The target is an NAD(P)-binding domain-containing protein from Thermus scotoductus, and the sequence used here may represent a single domain. The site combines largely hydrophobic strands with their neighboring loops, and the binder is a nanobody.

Target sequence: MLGLIGLGRMGLSMAKRWRARSLPVVGYDPDLEAQARARKEGIRVASSLADLAGQLTSPKTFWLMVPAGAVDSVLEGLAPYLSPEDLVVDGGNSFYRESQRRGEALAQKGVGFVDVGVSGFPG

Starting nanobody: EVQLVESGGGLVQAGGSLGLSCSASGLTVSINNIGWYRQAPGKQREFVARIYFIGIPLYADTVKGRFTISRDNAKNTVYLQMNSLKPEDTAVYYCSSAVGPDTYYWGQGTLVTVSS

Residues are numbered sequentially along each chain, not by an antibody scheme. Initially, the nanobody's CDR2 loop lies against target strand residues including Trp63, Leu87, Val89 and Val114, while its Tyr37, Arg50, Ala98 and Tyr104 surround Glu85 in a target loop. All structures and outcomes come from computed models of the complex, not from measurements.

## Trial 1: P101L and Y104R

Both mutations lie in CDR3, where Pro101 grazes target Ser58 and Tyr104 rests against target Glu85. The calculation favors the pair, which is carried forward. Leu101 sits more fully against Ser58, and Arg104 forms a salt bridge with Glu85. Better packing, charge pairing or both may explain the gain.

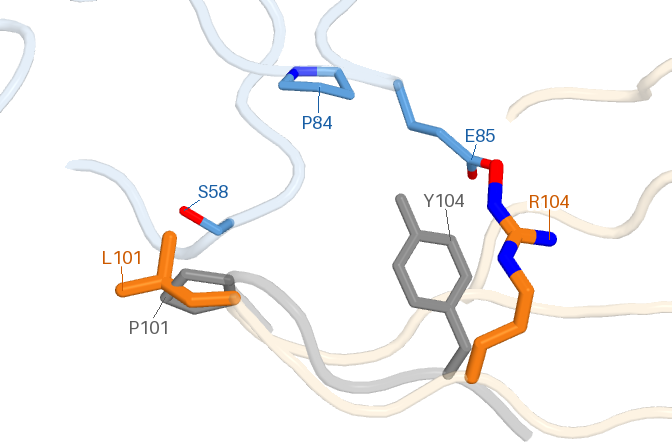
Y104R and P101L near target Ser58, Pro84 and Glu85, with old side chains gray, new ones orange and target residues blue. Throughout, dashed lines are the polar contacts of just the one model drawn; some don't hold up in repeat predictions, and the text doesn't count them.

## Trial 2: F53M and R104N

F53M replaces a CDR2 ring that brushes target Leu2, Leu23 and Thr61, while R104N replaces the arginine paired with target Glu85. This variant is strongly disfavored relative to the best design so far. No reliable binding arrangement emerges, so the lost charge and the lost ring are only possible explanations.

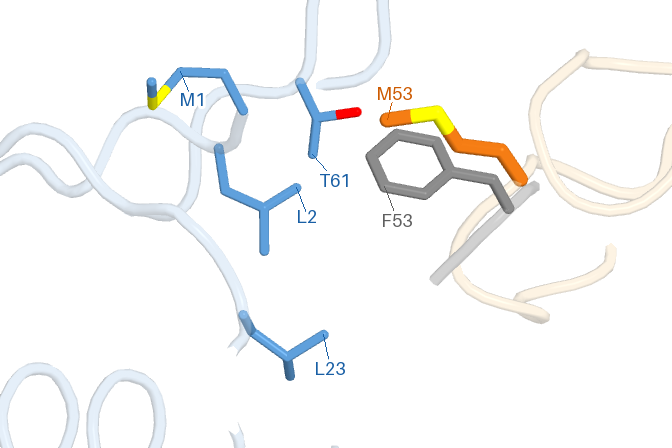
F53M beside target Met1, Leu2, Leu23 and Thr61.

## Trial 3: N33T and L58V

Asn33 in CDR1 lightly touches target Pro59 and Glu85, and Leu58 in CDR2 skims target Gly112, Phe113 and Val114. Changing them to threonine and valine is disfavored. Thr33 makes no consistent contact, Val58 only grazes target Leu87 and Val114, and binder Ile54 leaves target Leu2. The new side chains may lack reach, a cost apparently not offset by a new hydrogen bond from binder Tyr52 to the Glu85 backbone or by binder Ile56 meeting Leu87.

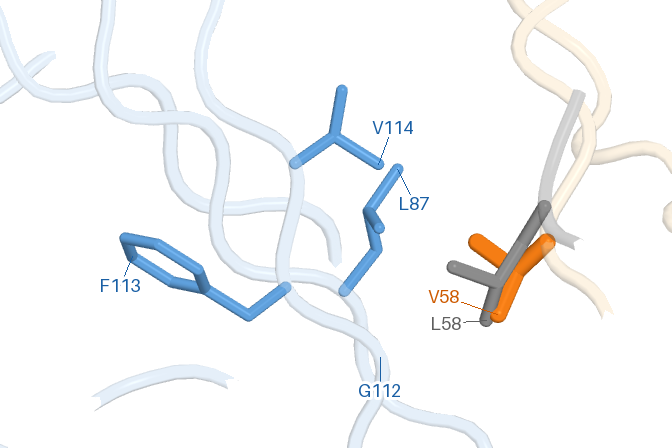
L58V near target Leu87, Gly112, Phe113 and Val114.

## Trial 4: L58M and A98K

L58M alters the same leucine beside target Gly112, and A98K extends a CDR3 alanine that just reaches target Pro59 and Glu85. Favored by the calculation, both mutations join the best design so far. Met58 packs against Gly112 and Lys98 against Pro59 and Glu85, although binder Ile54 loses contact with target Leu2. Longer, flexible side chains plausibly close gaps at one or both positions.

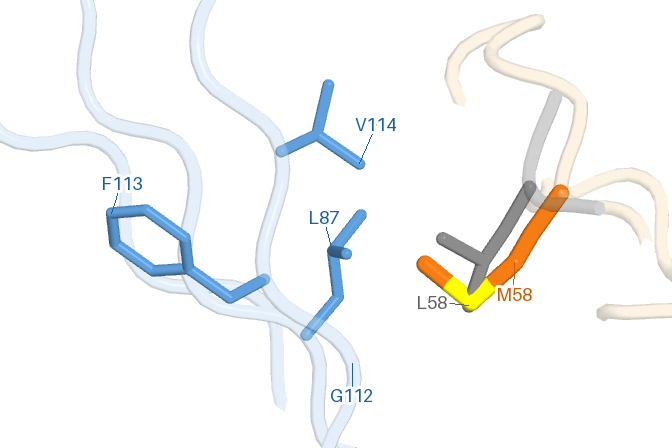
L58M near target Leu87, Gly112, Phe113 and Val114.

## Trial 5: I56S and K98R

I56S puts a small polar group where CDR2's Ile56 meets target Trp63, Val89 and Val114. K98R keeps a positive charge beside target Pro59 and Glu85. The calculation heavily disfavors the combination and cannot place the nanobody with confidence. Serine probably covers the hydrophobic strands poorly, though the bulkier arginine may also contribute.

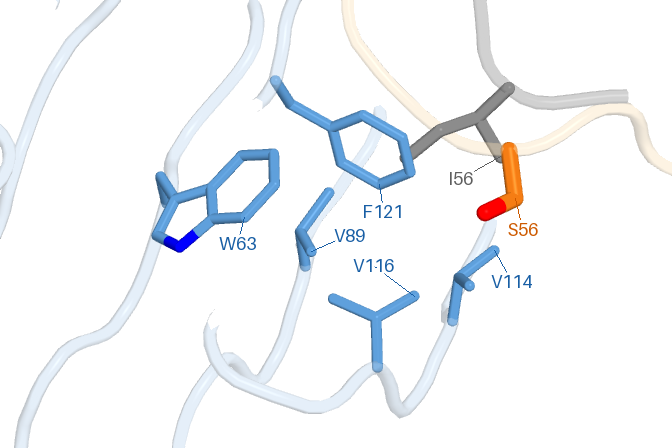
I56S laid onto the earlier design's pose, near target Trp63, Val89 and Val114.

## Trial 6: F53I and I56M

These CDR2 mutations replace Phe53, which rests on target Thr61, and Ile56, which contacts target Trp63, Val89 and Val114. The result is essentially unchanged, and neither is kept. Ile53 grazes target Leu23 and Thr61, Met56 lies against target Val114, Val116 and Phe121, and binder Ile54 gains target Trp18. One set of hydrophobic contacts seems to substitute for another.

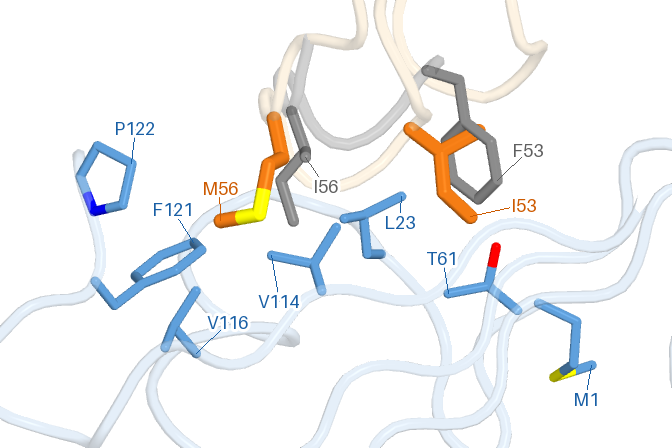
I56M and F53I among target residues including Leu23, Thr61, Val114, Val116 and Phe121.

## Trial 7: R50T and F53V

R50T shortens the CDR2 arginine that forms a salt bridge with target Glu85, and F53V shrinks the side chain on target Thr61. Together they are strongly disfavored. Neither new residue holds a contact. Binder Tyr37 and Gly100 also lose their hydrogen bonds to the target, and Lys98 leaves target Pro59, although Ile54 regains target Leu2. Removing two supports appears to loosen the wider interface.

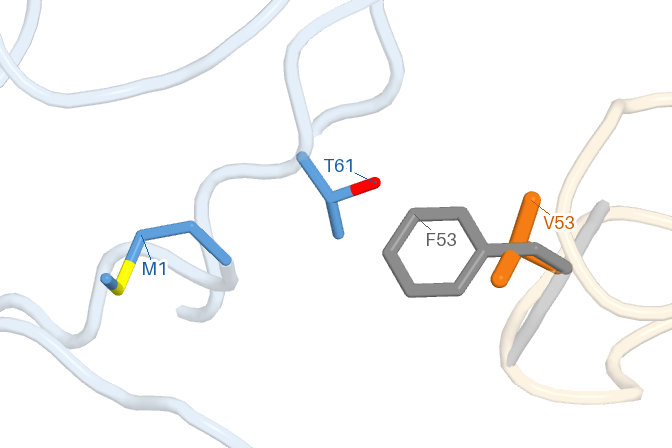
F53V beside target Met1 and Thr61.

## Trial 8: N33R and G100K

Positive side chains replace Asn33, which brushes target Pro59 and Glu85, and CDR3's Gly100, whose backbone hydrogen-bonds to that of target Ser58. The calculation disfavors this pair by a wide margin, leaving no dependable model of the complex. Added bulk may crowd the target loops, or CDR3 may benefit from glycine's backbone freedom.

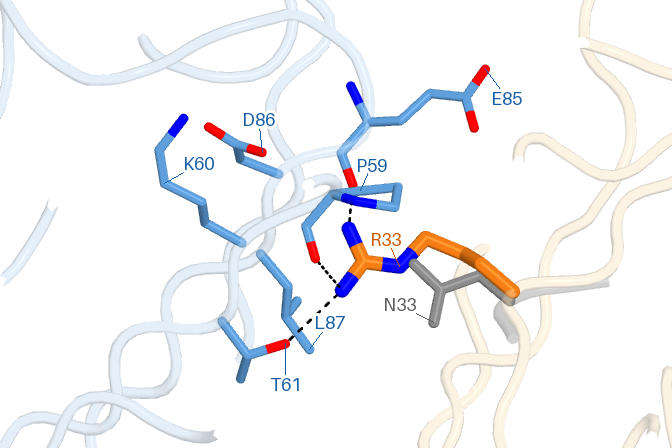
N33R near target residues including Pro59, Lys60, Glu85 and Asp86.

## Trial 9: F53H and R104K

F53H places a smaller, more polar ring at the contact with target Thr61, and R104K changes a positive partner of target Glu85. The variant is disfavored. Lys104 preserves the salt bridge, but His53 only skims target Leu2 and Thr61, and binder Lys98 loses target Pro59. Poorer packing is a reasonable explanation, since the charge pairing survives.

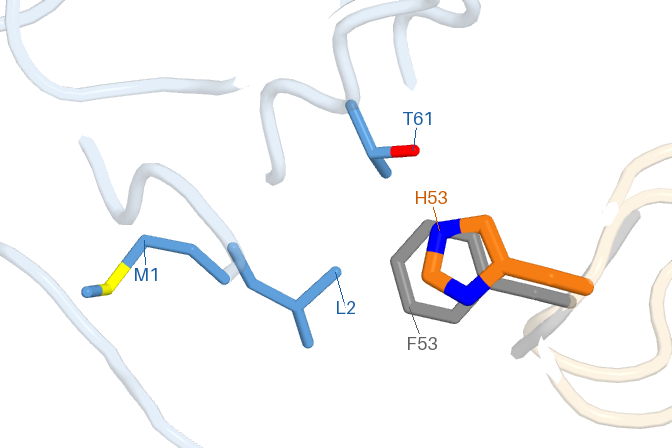
F53H beside target Met1, Leu2 and Thr61.

## Trial 10: Y52H and G100H

Histidine replaces both CDR2's Tyr52, which lies on target Leu87, and Gly100, the backbone partner of target Ser58. This change is sharply disfavored, and the nanobody's placement becomes uncertain. Histidine may cover the leucine less well than tyrosine, and may also restrict CDR3 where glycine allows it to bend.

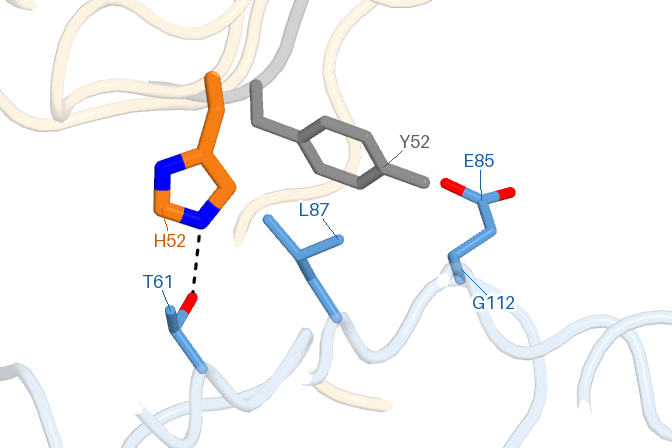
Y52H near target Thr61, Glu85, Leu87 and Gly112.

## Trial 11: I31T and N32H

These mutations change Ile31 and Asn32, two CDR1 residues with no persistent target contact. The calculation favors the variant, which becomes the best design so far. Thr31 and His32 make no persistent contact either, so the interface contacts do not explain the improvement.

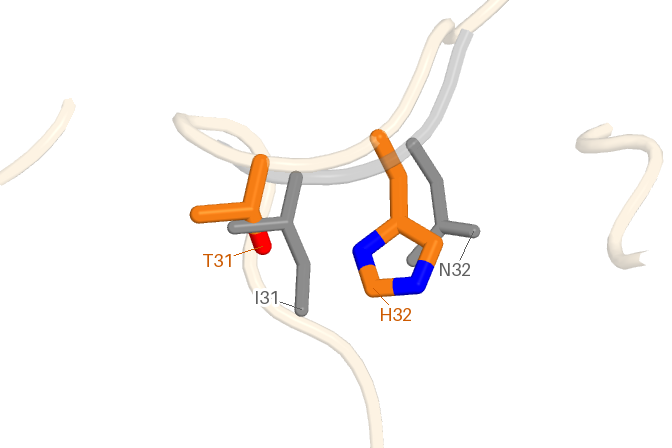
I31T and N32H, with no target residue close enough to draw.

## Trial 12: R50W and Y52R

R50W puts an aromatic ring in place of the arginine paired with target Glu85, while Y52R puts a charge in place of the ring on target Leu87. The exchange is strongly disfavored and yields no trustworthy arrangement. Both positions are plausibly mismatched: tryptophan cannot form a salt bridge, and a charged group suits leucine poorly.

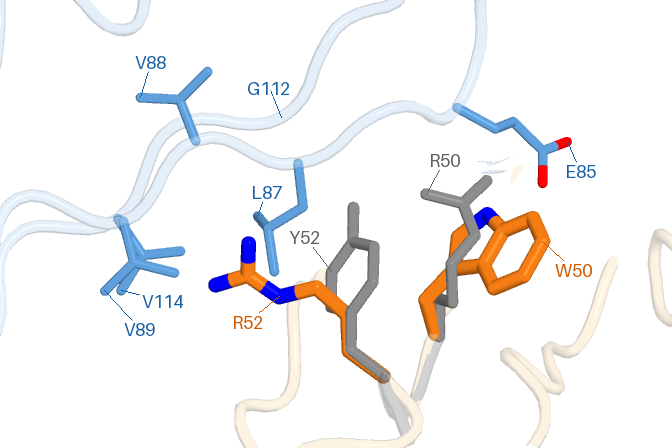
Y52R and R50W laid onto the earlier design's pose, near target Glu85, Leu87 and Val89.

## Trial 13: N33Q and G100H

N33Q lengthens the amide that lightly touches target Pro59 and Glu85, and G100H again replaces the glycine bonded to target Ser58. The calculation disfavors the pair. Gln33 packs against Pro59 and hydrogen-bonds to Glu85, but His100 merely brushes Ser58, without the backbone bond, and binder Phe53 leaves target Thr61. These losses seem to outweigh the new contacts.

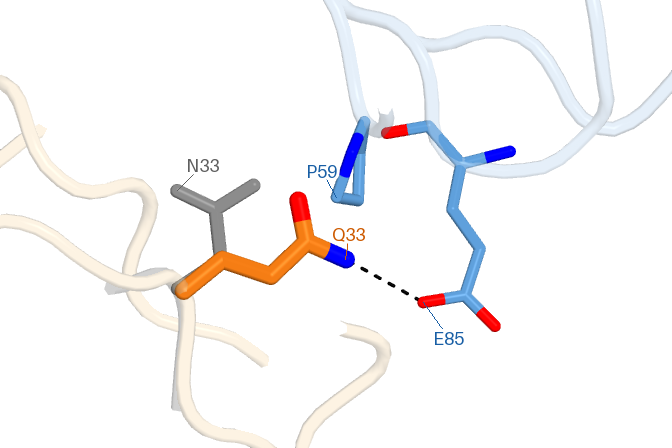
N33Q beside target Pro59 and Glu85.

## Trial 14: T28S and I34V

Each mutation trims one carbon from a CDR1 residue that has no regular contact with the target. The calculation is indifferent, and the pair is not adopted. Ser28 and Val34 likewise stay out of the interface, which may be why these conservative changes matter little.

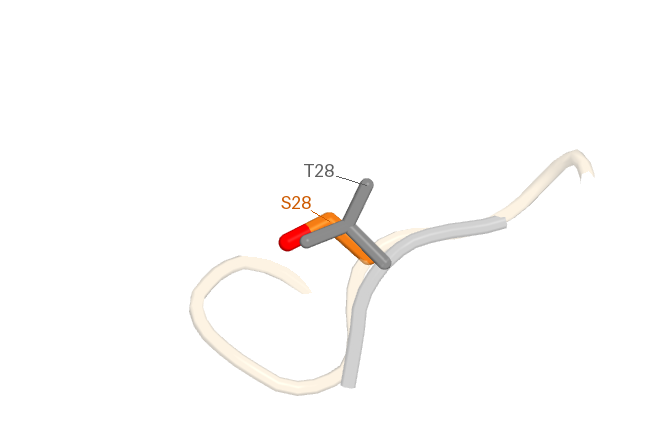
T28S, with no target residue close enough to draw.

## Trial 15: R50F and M58F

Phenylalanine replaces Arg50, the salt-bridge partner of target Glu85, and Met58, which rests on target Gly112. The variant is heavily disfavored, with no convincing complex predicted. Loss of the Arg50 charge is again a likely cause, although a rigid ring may also fit poorly at position 58.

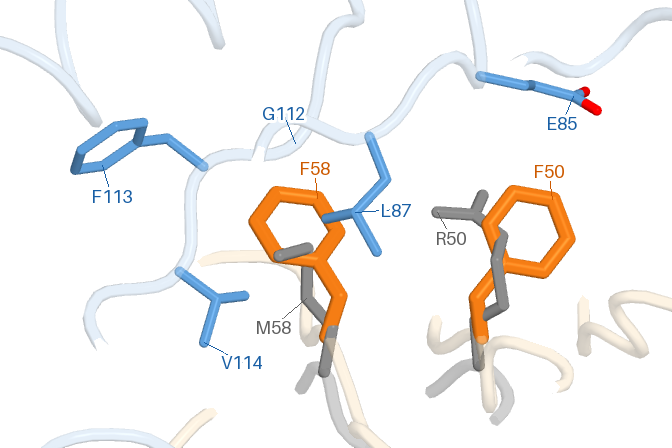
M58F and R50F near target residues including Glu85, Leu87 and Gly112.

## Trial 16: I54R and K98S

I54R introduces a charge where CDR2's Ile54 meets target Trp63 and Leu87, and K98S shortens the lysine lying along target Pro59 and Glu85. The calculation strongly disfavors the combination and finds no reliable placement. Burying arginine against hydrophobic residues is probably costly, and serine may be too short to replace lysine's contacts.

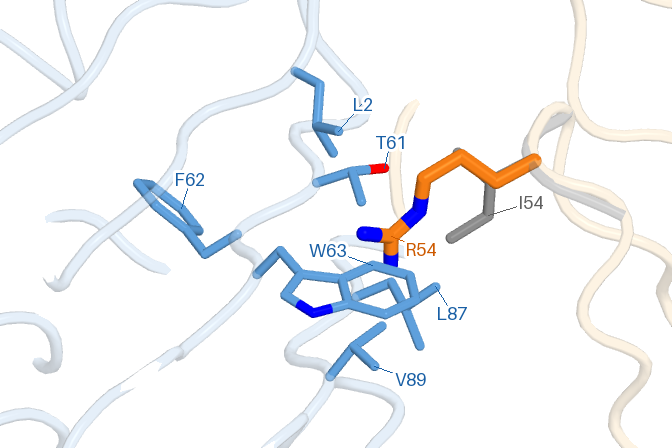
I54R laid onto the earlier design's pose, near target Leu2, Trp63, Leu87 and Val89.

## The resulting design

The best design overall comes from trial 11 and carries I31T, N32H, L58M, A98K, P101L and Y104R. It is strongly favored over the starting nanobody, and its interface is predicted with moderate confidence.

Final nanobody: EVQLVESGGGLVQAGGSLGLSCSASGLTVSTHNIGWYRQAPGKQREFVARIYFIGIPMYADTVKGRFTISRDNAKNTVYLQMNSLKPEDTAVYYCSSKVGLDTRYWGQGTLVTVSS

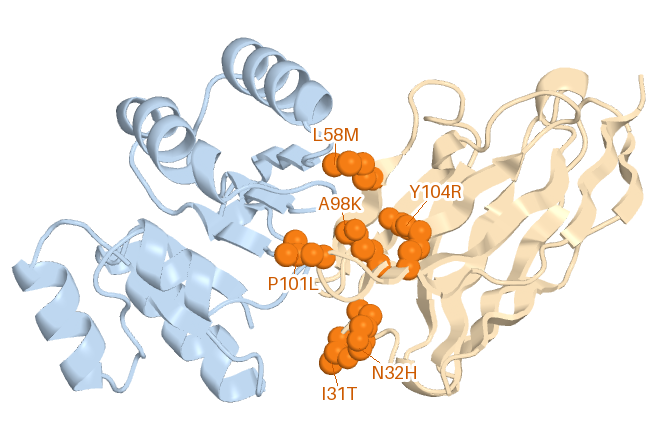
The final complex, with the target pale blue, the binder pale orange and side chains that differ from the start as orange spheres.

Because every trial changes two residues, preferences at single positions remain inferences. The predictions favor positive and hydrogen-bonding groups around target Glu85: salt bridges from binder Arg50 and Arg104, a hydrogen bond from framework Tyr37, and a long Lys98 that also reaches target Pro59. Beside target Ser58, they favor Gly100 for its backbone hydrogen bond and Leu101 for packing.

Across the strands, they favor an aromatic and hydrophobic CDR2. Binder Tyr52 covers target Leu87, Phe53 meets target Thr61, Ile54 lies on target Trp63 and Leu87, Ile56 on target Val89 and Val114, and Met58 on target Gly112. Some hydrophobic exchange at binder positions 53 and 56 is tolerated. The predictions argue against variants that put small polar or charged side chains on this hydrophobic face, add bulk at Gly100, or remove the positive charges around target Glu85.